# Substitutions in a minibinder against Enterococcus faecium P54

The starting design is a 65-residue helical minibinder that rests mainly its second and third helices against the NlpC/P60 domain of protein P54 from Enterococcus faecium.

Target sequence: SVNGAAIVAEAYKYIGTPYVWGGKDPSGFDCSGFTRYVYLQVTGRDIGGWTVPQESAGTKISVSQAKAGDLLFWGSAGGTYHVAISLGGGQYIHAPQPGENVKVGSVQWYTPDFAVSM

Starting design: MDLEEIKKASLEEIEEYYAKYFKQMIEEMRKANGGTDDFSPEMLAHIINFLHIYKTTLKIHKALQ

Modelled complex:
Amino acid sequence: SVNGAAIVAEAYKYIGTPYVWGGKDPSGFDCSGFTRYVYLQVTGRDIGGWTVPQESAGTKISVSQAKAGDLLFWGSAGGTYHVAISLGGGQYIHAPQPGENVKVGSVQWYTPDFAVSM
Amino acid sequence: MDLEEIKKASLEEIEEYYAKYFKQMIEEMRKANGGTDDFSPEMLAHIINFLHIYKTTLKIHKALQ
Repeated sequence: SVNGAAIVAEAYKYIGTPYVWGGKDPSGFDCSGFTRYVYLQVTGRDIGGWTVPQESAGTKISVSQAKAGDLLFWGSAGGTYHVAISLGGGQYIHAPQPGENVKVGSVQWYTPDFAVSM
Repeated sequence: MDLEEIKKASLEEIEEYYAKYFKQMIEEMRKANGGTDDFSPEMLAHIINFLHIYKTTLKIHKALQ
């Protein structure tokens, strides 16, 4: 399994990075470009090019079971439209949308549908 | 928008914010797509997420008033 603390530490480096559609590096990220970049830096593993391939990067679990470093997904499996890195405790870090930057979010206010244990 | 921004913004400010960025995103995607709206599933995912966040923001704004 992956070192969740290392994933979270790496993810925090990019707080404030602009959301850029199609963005996959620190000059600008979209949601899956952000998760992909973080996992590449920490593990050397390419977890997939967008949300749907990233669903298969680990084992599907409920949102309530997600630990720091796990992935959180919005939408049904095979049709997901957003992905974030879990911080544990109902918080996550993500590149949310145009006009915003990489930031912390809460499952209370924008609730994922499932998680993937990494 | 974070919770503090949502709380203090007017409904009109929220609507203008999301309309501006939606239009920009669609224009960029259309340009990348050869000028057509025949978007791939990957492109559609971005649109779906944007609209979900916008809808959620409106619900939060109403709740915080």

The binder's second helix lies over the target's Trp21, Pro98 and Gly99. Its third helix runs past the target's Trp50, Trp21, Tyr81, Tyr110 and Trp109, and along the loop from Pro96 to Pro98. Amid these largely aromatic contacts, binder His46 hydrogen-bonds to target Asp30, and binder Asn49 to the target's His82, Tyr110 and Pro96 backbone.

All structures and binding outcomes here are computed rather than measured. Each round alters the working design, meaning the best one so far.

## Round 1: Ile53Met

Q: Is binding to the target predicted to be preserved in the Ile53Met variant?

A: Preserved and improved, by prediction. Position 53, on the third helix, meets the target's Pro96, Gln97 and Tyr110 with either side chain, and binder Tyr18 gains contact with target Gln97. Methionine is longer and more flexible than the branched isoleucine, so it may fit more closely among the same partners. Ile53Met enters the working design.

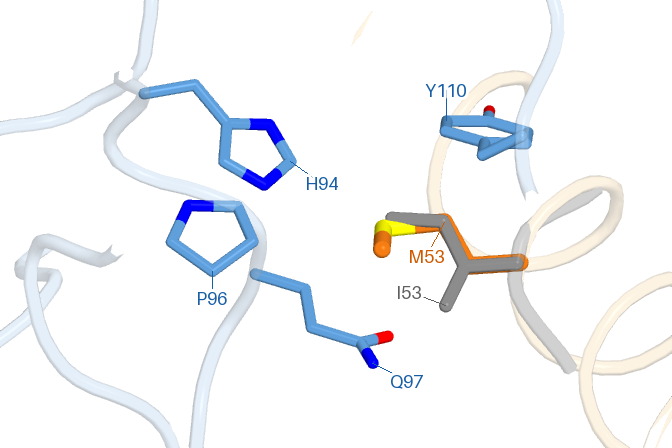
Ile53Met, with the old side chain in gray, the new in orange, and target residues His94, Pro96, Gln97 and Tyr110 in blue. The close-ups each come from a single predicted structure, whose polar contacts are dashed; a bond that most other predictions lack is treated as absent in the text.

## Round 2: Tyr17Trp

Q: Is the Tyr17Trp variant modelled to bind less or more avidly than the working design?

A: Slightly more avidly in the model. On the second helix, Tyr17 hydrogen-bonds to the backbone of target Gly99. Tryptophan gives up that bond and lies against the target's Gln97, Gly99 and Glu100. Broader coverage of the loop plausibly repays the loss, with little to spare. The substitution is kept.

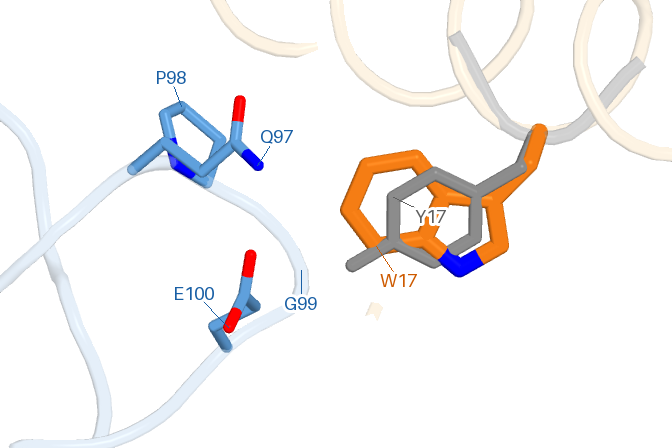
Tyr17Trp beside the target's Gln97, Pro98, Gly99 and Glu100.

## Round 3: Gln24Glu

Q: Is Gln24Glu expected to increase the binder's affinity for the target?

A: No; essentially no change is expected. Neither side chain at this second-helix position keeps up a contact with the target, so the added negative charge probably has little to act on. Gln24 stays.

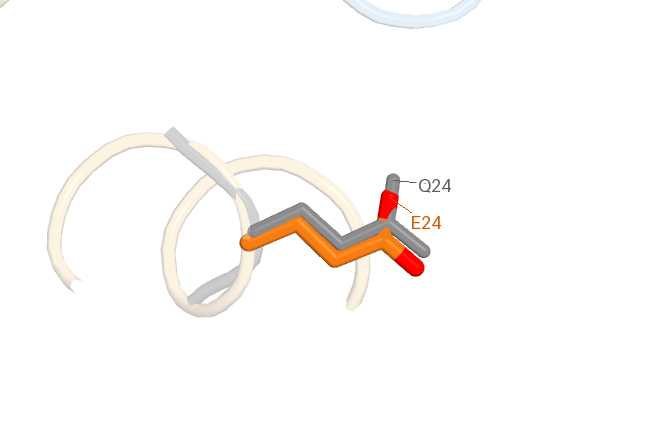
Gln24Glu, with no target residue near enough to be drawn.

## Round 4: Ile48Ala

Q: Is predicted binding preserved in the Ile48Ala variant?

A: Yes, it is predicted to be essentially preserved. Alanine on the third helix still touches target Tyr81, which suggests that isoleucine's bulk is dispensable. Elsewhere, binder Glu28 comes against target Trp21, while binder Glu42 approaches the similarly charged target Asp30, shifts that may offset each other. The working design retains Ile48.

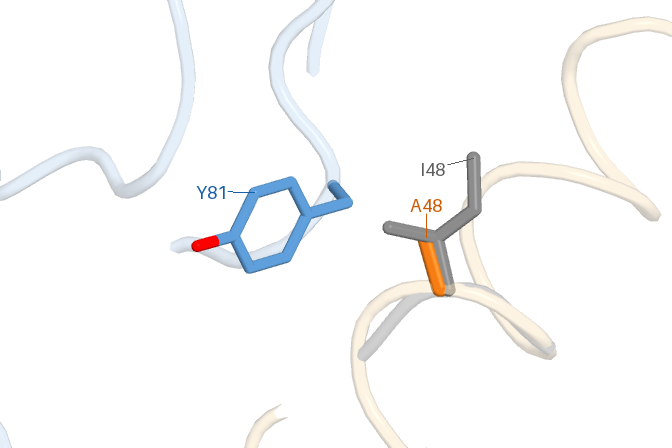
Ile48Ala next to the target's Tyr81.

## Round 5: Tyr21Phe

Q: Is the Tyr21Phe variant predicted to bind less or more avidly than the working design?

A: About equally avidly, as computed. Both rings reach from the second helix to the target's Pro98 and Gly99, so the tyrosine hydroxyl seems to add little. A new hydrogen bond from binder His46 to target Trp21 brings no evident benefit. The binder keeps Tyr21.

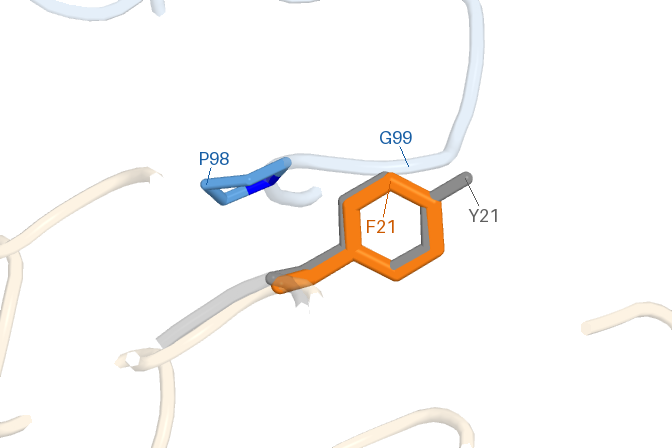
Tyr21Phe with the target's Pro98 and Gly99.

## Round 6: Glu28Gln

Q: Is Glu28Gln expected to raise affinity?

A: No; affinity is expected to stay about level. Glu28, on the second helix, only grazes target Trp21, whereas the neutral glutamine settles against it. That added contact apparently matters too little to register, and the substitution is not carried forward.

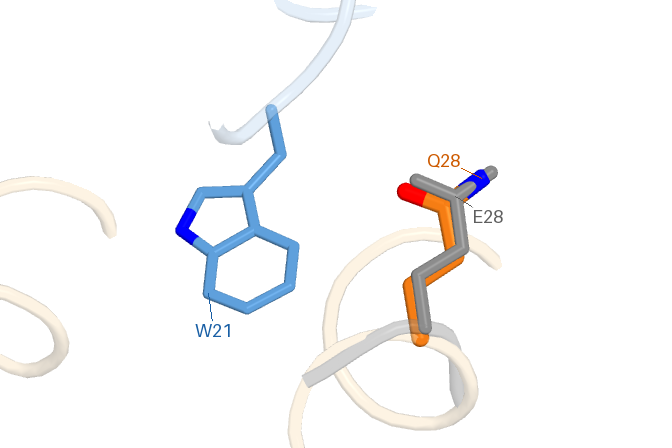
Glu28Gln near the target's Trp21.

## Round 7: Tyr21Leu

Q: Does the model show binding preserved in the Tyr21Leu variant?

A: No, modelled binding is reduced. Leucine still reaches the target's Pro98 and Gly99, but its neighbours lose ground. Binder Trp17 parts from target Gln97 and Glu100, and binder Met25 from target Pro98. Binder His46 gains a hydrogen bond to target Tyr19, which does not make up the difference.

Since phenylalanine is tolerated here, a flat aromatic ring probably seats the second helix on this loop in a way that branched leucine cannot. Tyr21 remains in the working design.

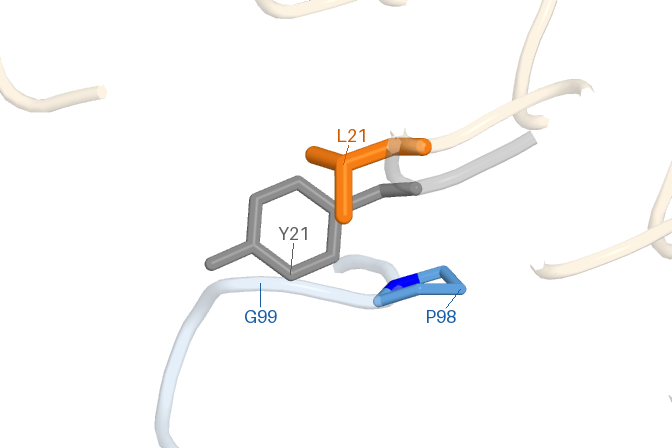
Tyr21Leu beside the target's Pro98 and Gly99.

## Round 8: Met53Ile

Q: Would you expect the Met53Ile variant to bind less or more avidly than the working design?

A: Less avidly, according to the prediction. The restored isoleucine touches the target's Gln97 and Tyr110 but misses Pro96, and binder Thr56 loses contact with target Tyr110. Isoleucine does reach Pro96 in the starting design, so methionine's advantage in both comparisons likely reflects overall fit more than any single contact. Met53 stays.

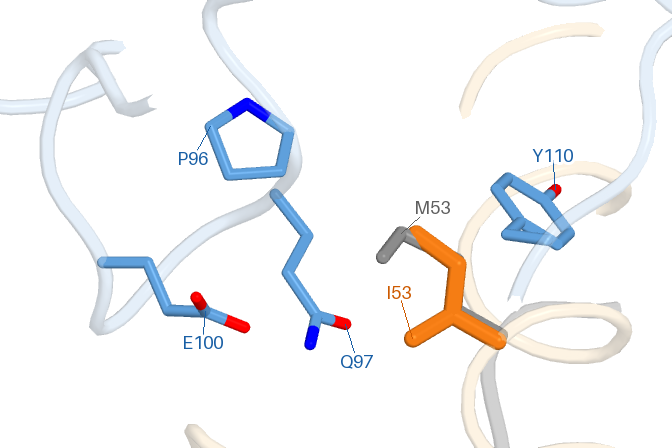
Met53Ile among the target's Pro96, Gln97, Glu100 and Tyr110.

## Round 9: Asn49Trp and Met53Leu

Q: Are Asn49Trp and Met53Leu together expected to increase affinity?

A: No; a decrease is expected. On the third helix, Trp49 keeps asparagine's contacts with the target's Tyr81, His82 and Pro96 backbone and adds Trp74, but lacks the hydrogen bond to Tyr110. Leu53 retains target Gln97 and Tyr110 while losing Pro96.

The effects spread along the helix. Binder Phe50 and His52 lose touch with target Gln97 and Tyr110, respectively, and binder Glu42 nears the like charge of target Asp30. Meanwhile, binder Pro41 meets target Trp50, and binder Thr57 hydrogen-bonds to target Tyr110. The bulky tryptophan may unsettle the helix, or leucine may fit poorly, but the pair does not separate these causes. Neither substitution is kept.

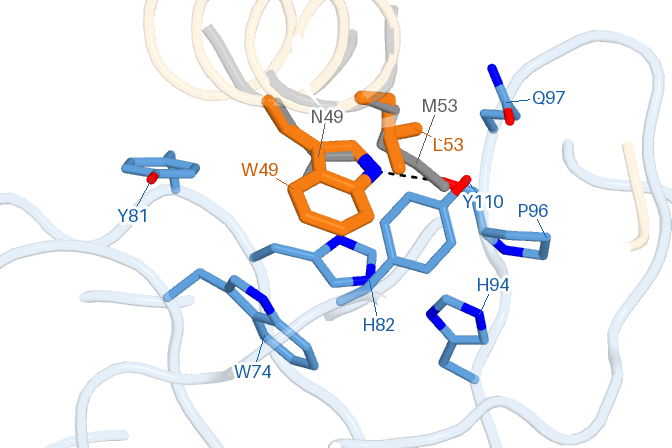
Asn49Trp and Met53Leu amid target residues including Trp74, Tyr81, His82, Pro96 and Tyr110.

## Round 10: Met25Leu and Thr56Ser

Q: Is binding predicted to be preserved with both Met25Leu and Thr56Ser?

A: Preserved and slightly improved, in the prediction. On the second helix, Leu25 keeps methionine's contact with target Pro98 and also reaches target Trp21. On the third, Ser56 stays against target Tyr110 and adds a hydrogen bond to the backbone of target Trp109. The gain could come from leucine bridging two nonpolar rings, from the smaller serine placing its hydroxyl more freely, or from both. The pair joins the working design.

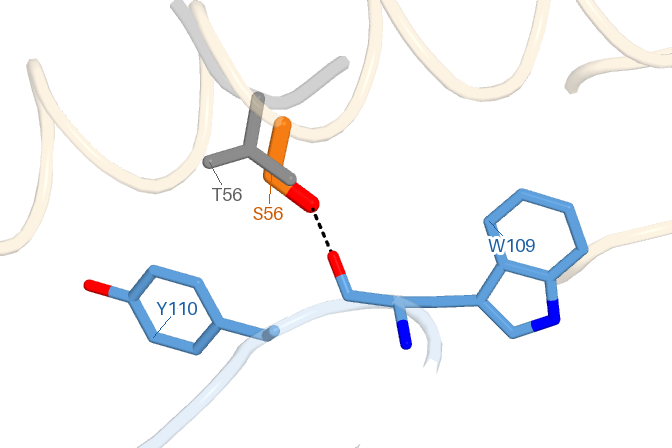
Thr56Ser with the target's Trp109 and Tyr110.

## Round 11: Pro41Gly

Q: Is the Pro41Gly variant computed to bind less or more avidly than the working design?

A: About equally avidly in the model. Early in the third helix, proline and glycine alike only brush target Trp50. Exchanging a rigid residue for a flexible one seems to matter little at this edge of the interface. Pro41 is retained.

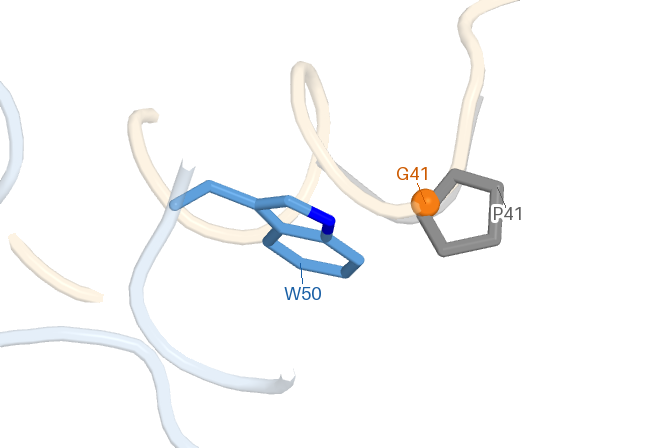
Pro41Gly near the target's Trp50.

## Round 12: Tyr18Ala

Q: Is Tyr18Ala expected to strengthen binding?

A: No; little change is expected. Tyr18, on the second helix, lies against target Gln97 and hydrogen-bonds to it, whereas alanine makes no lasting target contact. Binder Leu3 also leaves target Trp109, and binder Ser56 no longer rests against target Tyr110. The contacts do not explain why these losses cost so little. Tyr18 stays.

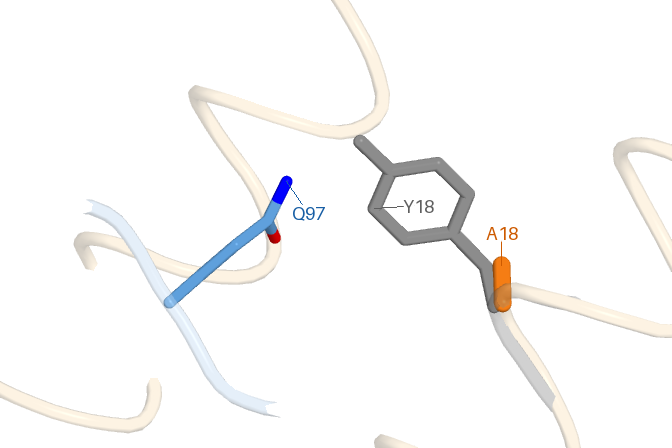
Tyr18Ala beside the target's Gln97.

## Round 13: Met29Ile and Ile60Met

Q: Is modelled binding preserved with Met29Ile and Ile60Met together?

A: Yes, it is modelled as essentially preserved. Position 29 on the second helix still meets target Trp21, and position 60 on the third still meets target Trp109. Binder Leu3 loses contact with target Trp109, and binder His52 loses a hydrogen bond to target Tyr81. The broad tryptophan rings may accept various nonpolar partners, though opposing effects could also be cancelling. Neither substitution is adopted.

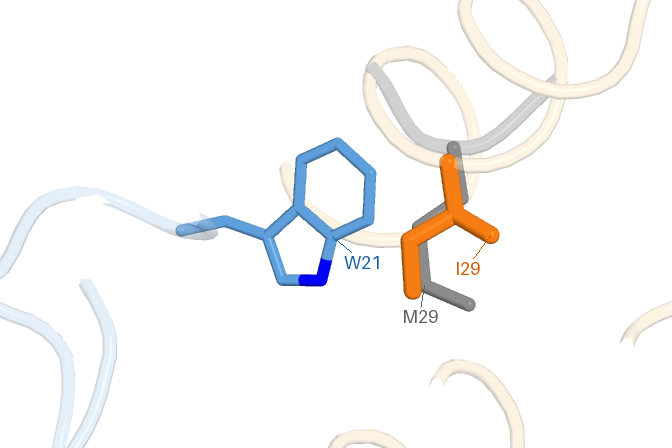
Met29Ile against the target's Trp21.

## Round 14: Trp17Tyr

Q: Is Trp17Tyr expected to increase affinity for the target?

A: No; about the same affinity is expected. Tyrosine trades tryptophan's contacts with the target's Gln97, Gly99 and Glu100 for the original hydrogen bond to the Gly99 backbone. Hydrogen bonds from the binder's Met1 backbone to target Lys103, and from binder His52 to target Tyr81, also disappear. Read alongside round 2, this suggests that tryptophan's edge is marginal and may depend on its surroundings. Trp17 stays.

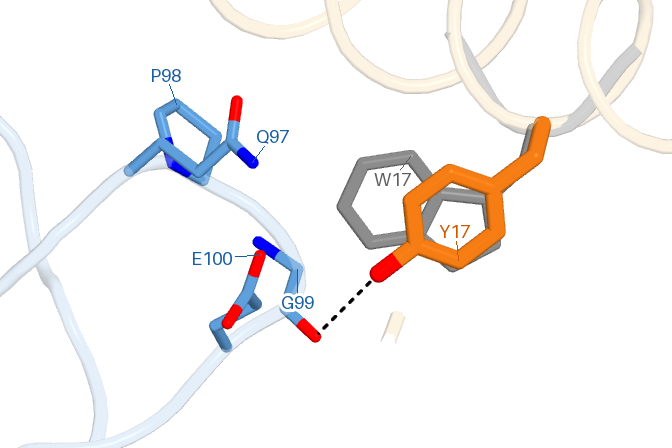
Trp17Tyr beside the target's Gln97, Pro98, Gly99 and Glu100.

## The final design

The best design is the one from round 10, carrying Tyr17Trp, Met25Leu, Ile53Met and Thr56Ser. It is predicted to bind far better than the starting design, and its interface is modelled with confidence.

Final sequence: MDLEEIKKASLEEIEEWYAKYFKQLIEEMRKANGGTDDFSPEMLAHIINFLHMYKSTLKIHKALQ

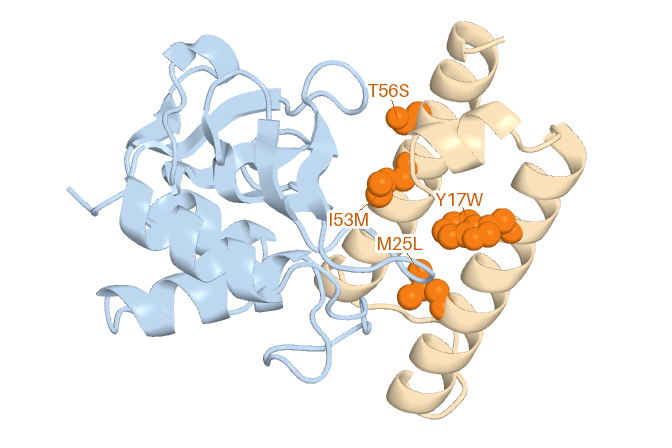
The whole final complex, with the target in pale blue, the binder in pale orange and the side chains that differ from the start as orange spheres.

## What this target wants from a binder

The predictions favor two helices that cover the target's loop from Pro96 to Glu100 and the surrounding aromatic residues. The clearest preferences are for flexible methionine at binder position 53, against target Pro96, Gln97 and Tyr110, and for an aromatic ring at binder position 21, over target Pro98 and Gly99. The binder's Leu25 and Ser56 are slightly favored as a pair, while tryptophan at 17 has at most a small advantage over tyrosine.

In the models, binder His46 and Asn49 supply hydrogen bonds to the target's Asp30, His82, Tyr110 and Pro96 backbone, though neither is tested alone. Binder positions 18, 24, 28, 41 and 48 tolerate the substitutions tried, as do 29 and 60 together.

The predictions argue against leucine at binder position 21, isoleucine at 53, and the combination of Trp49 with Leu53. Each still touches the target but costs neighbouring residues some of their contacts, so the favored side chains appear to be those that fit while leaving the rest of the helix seated.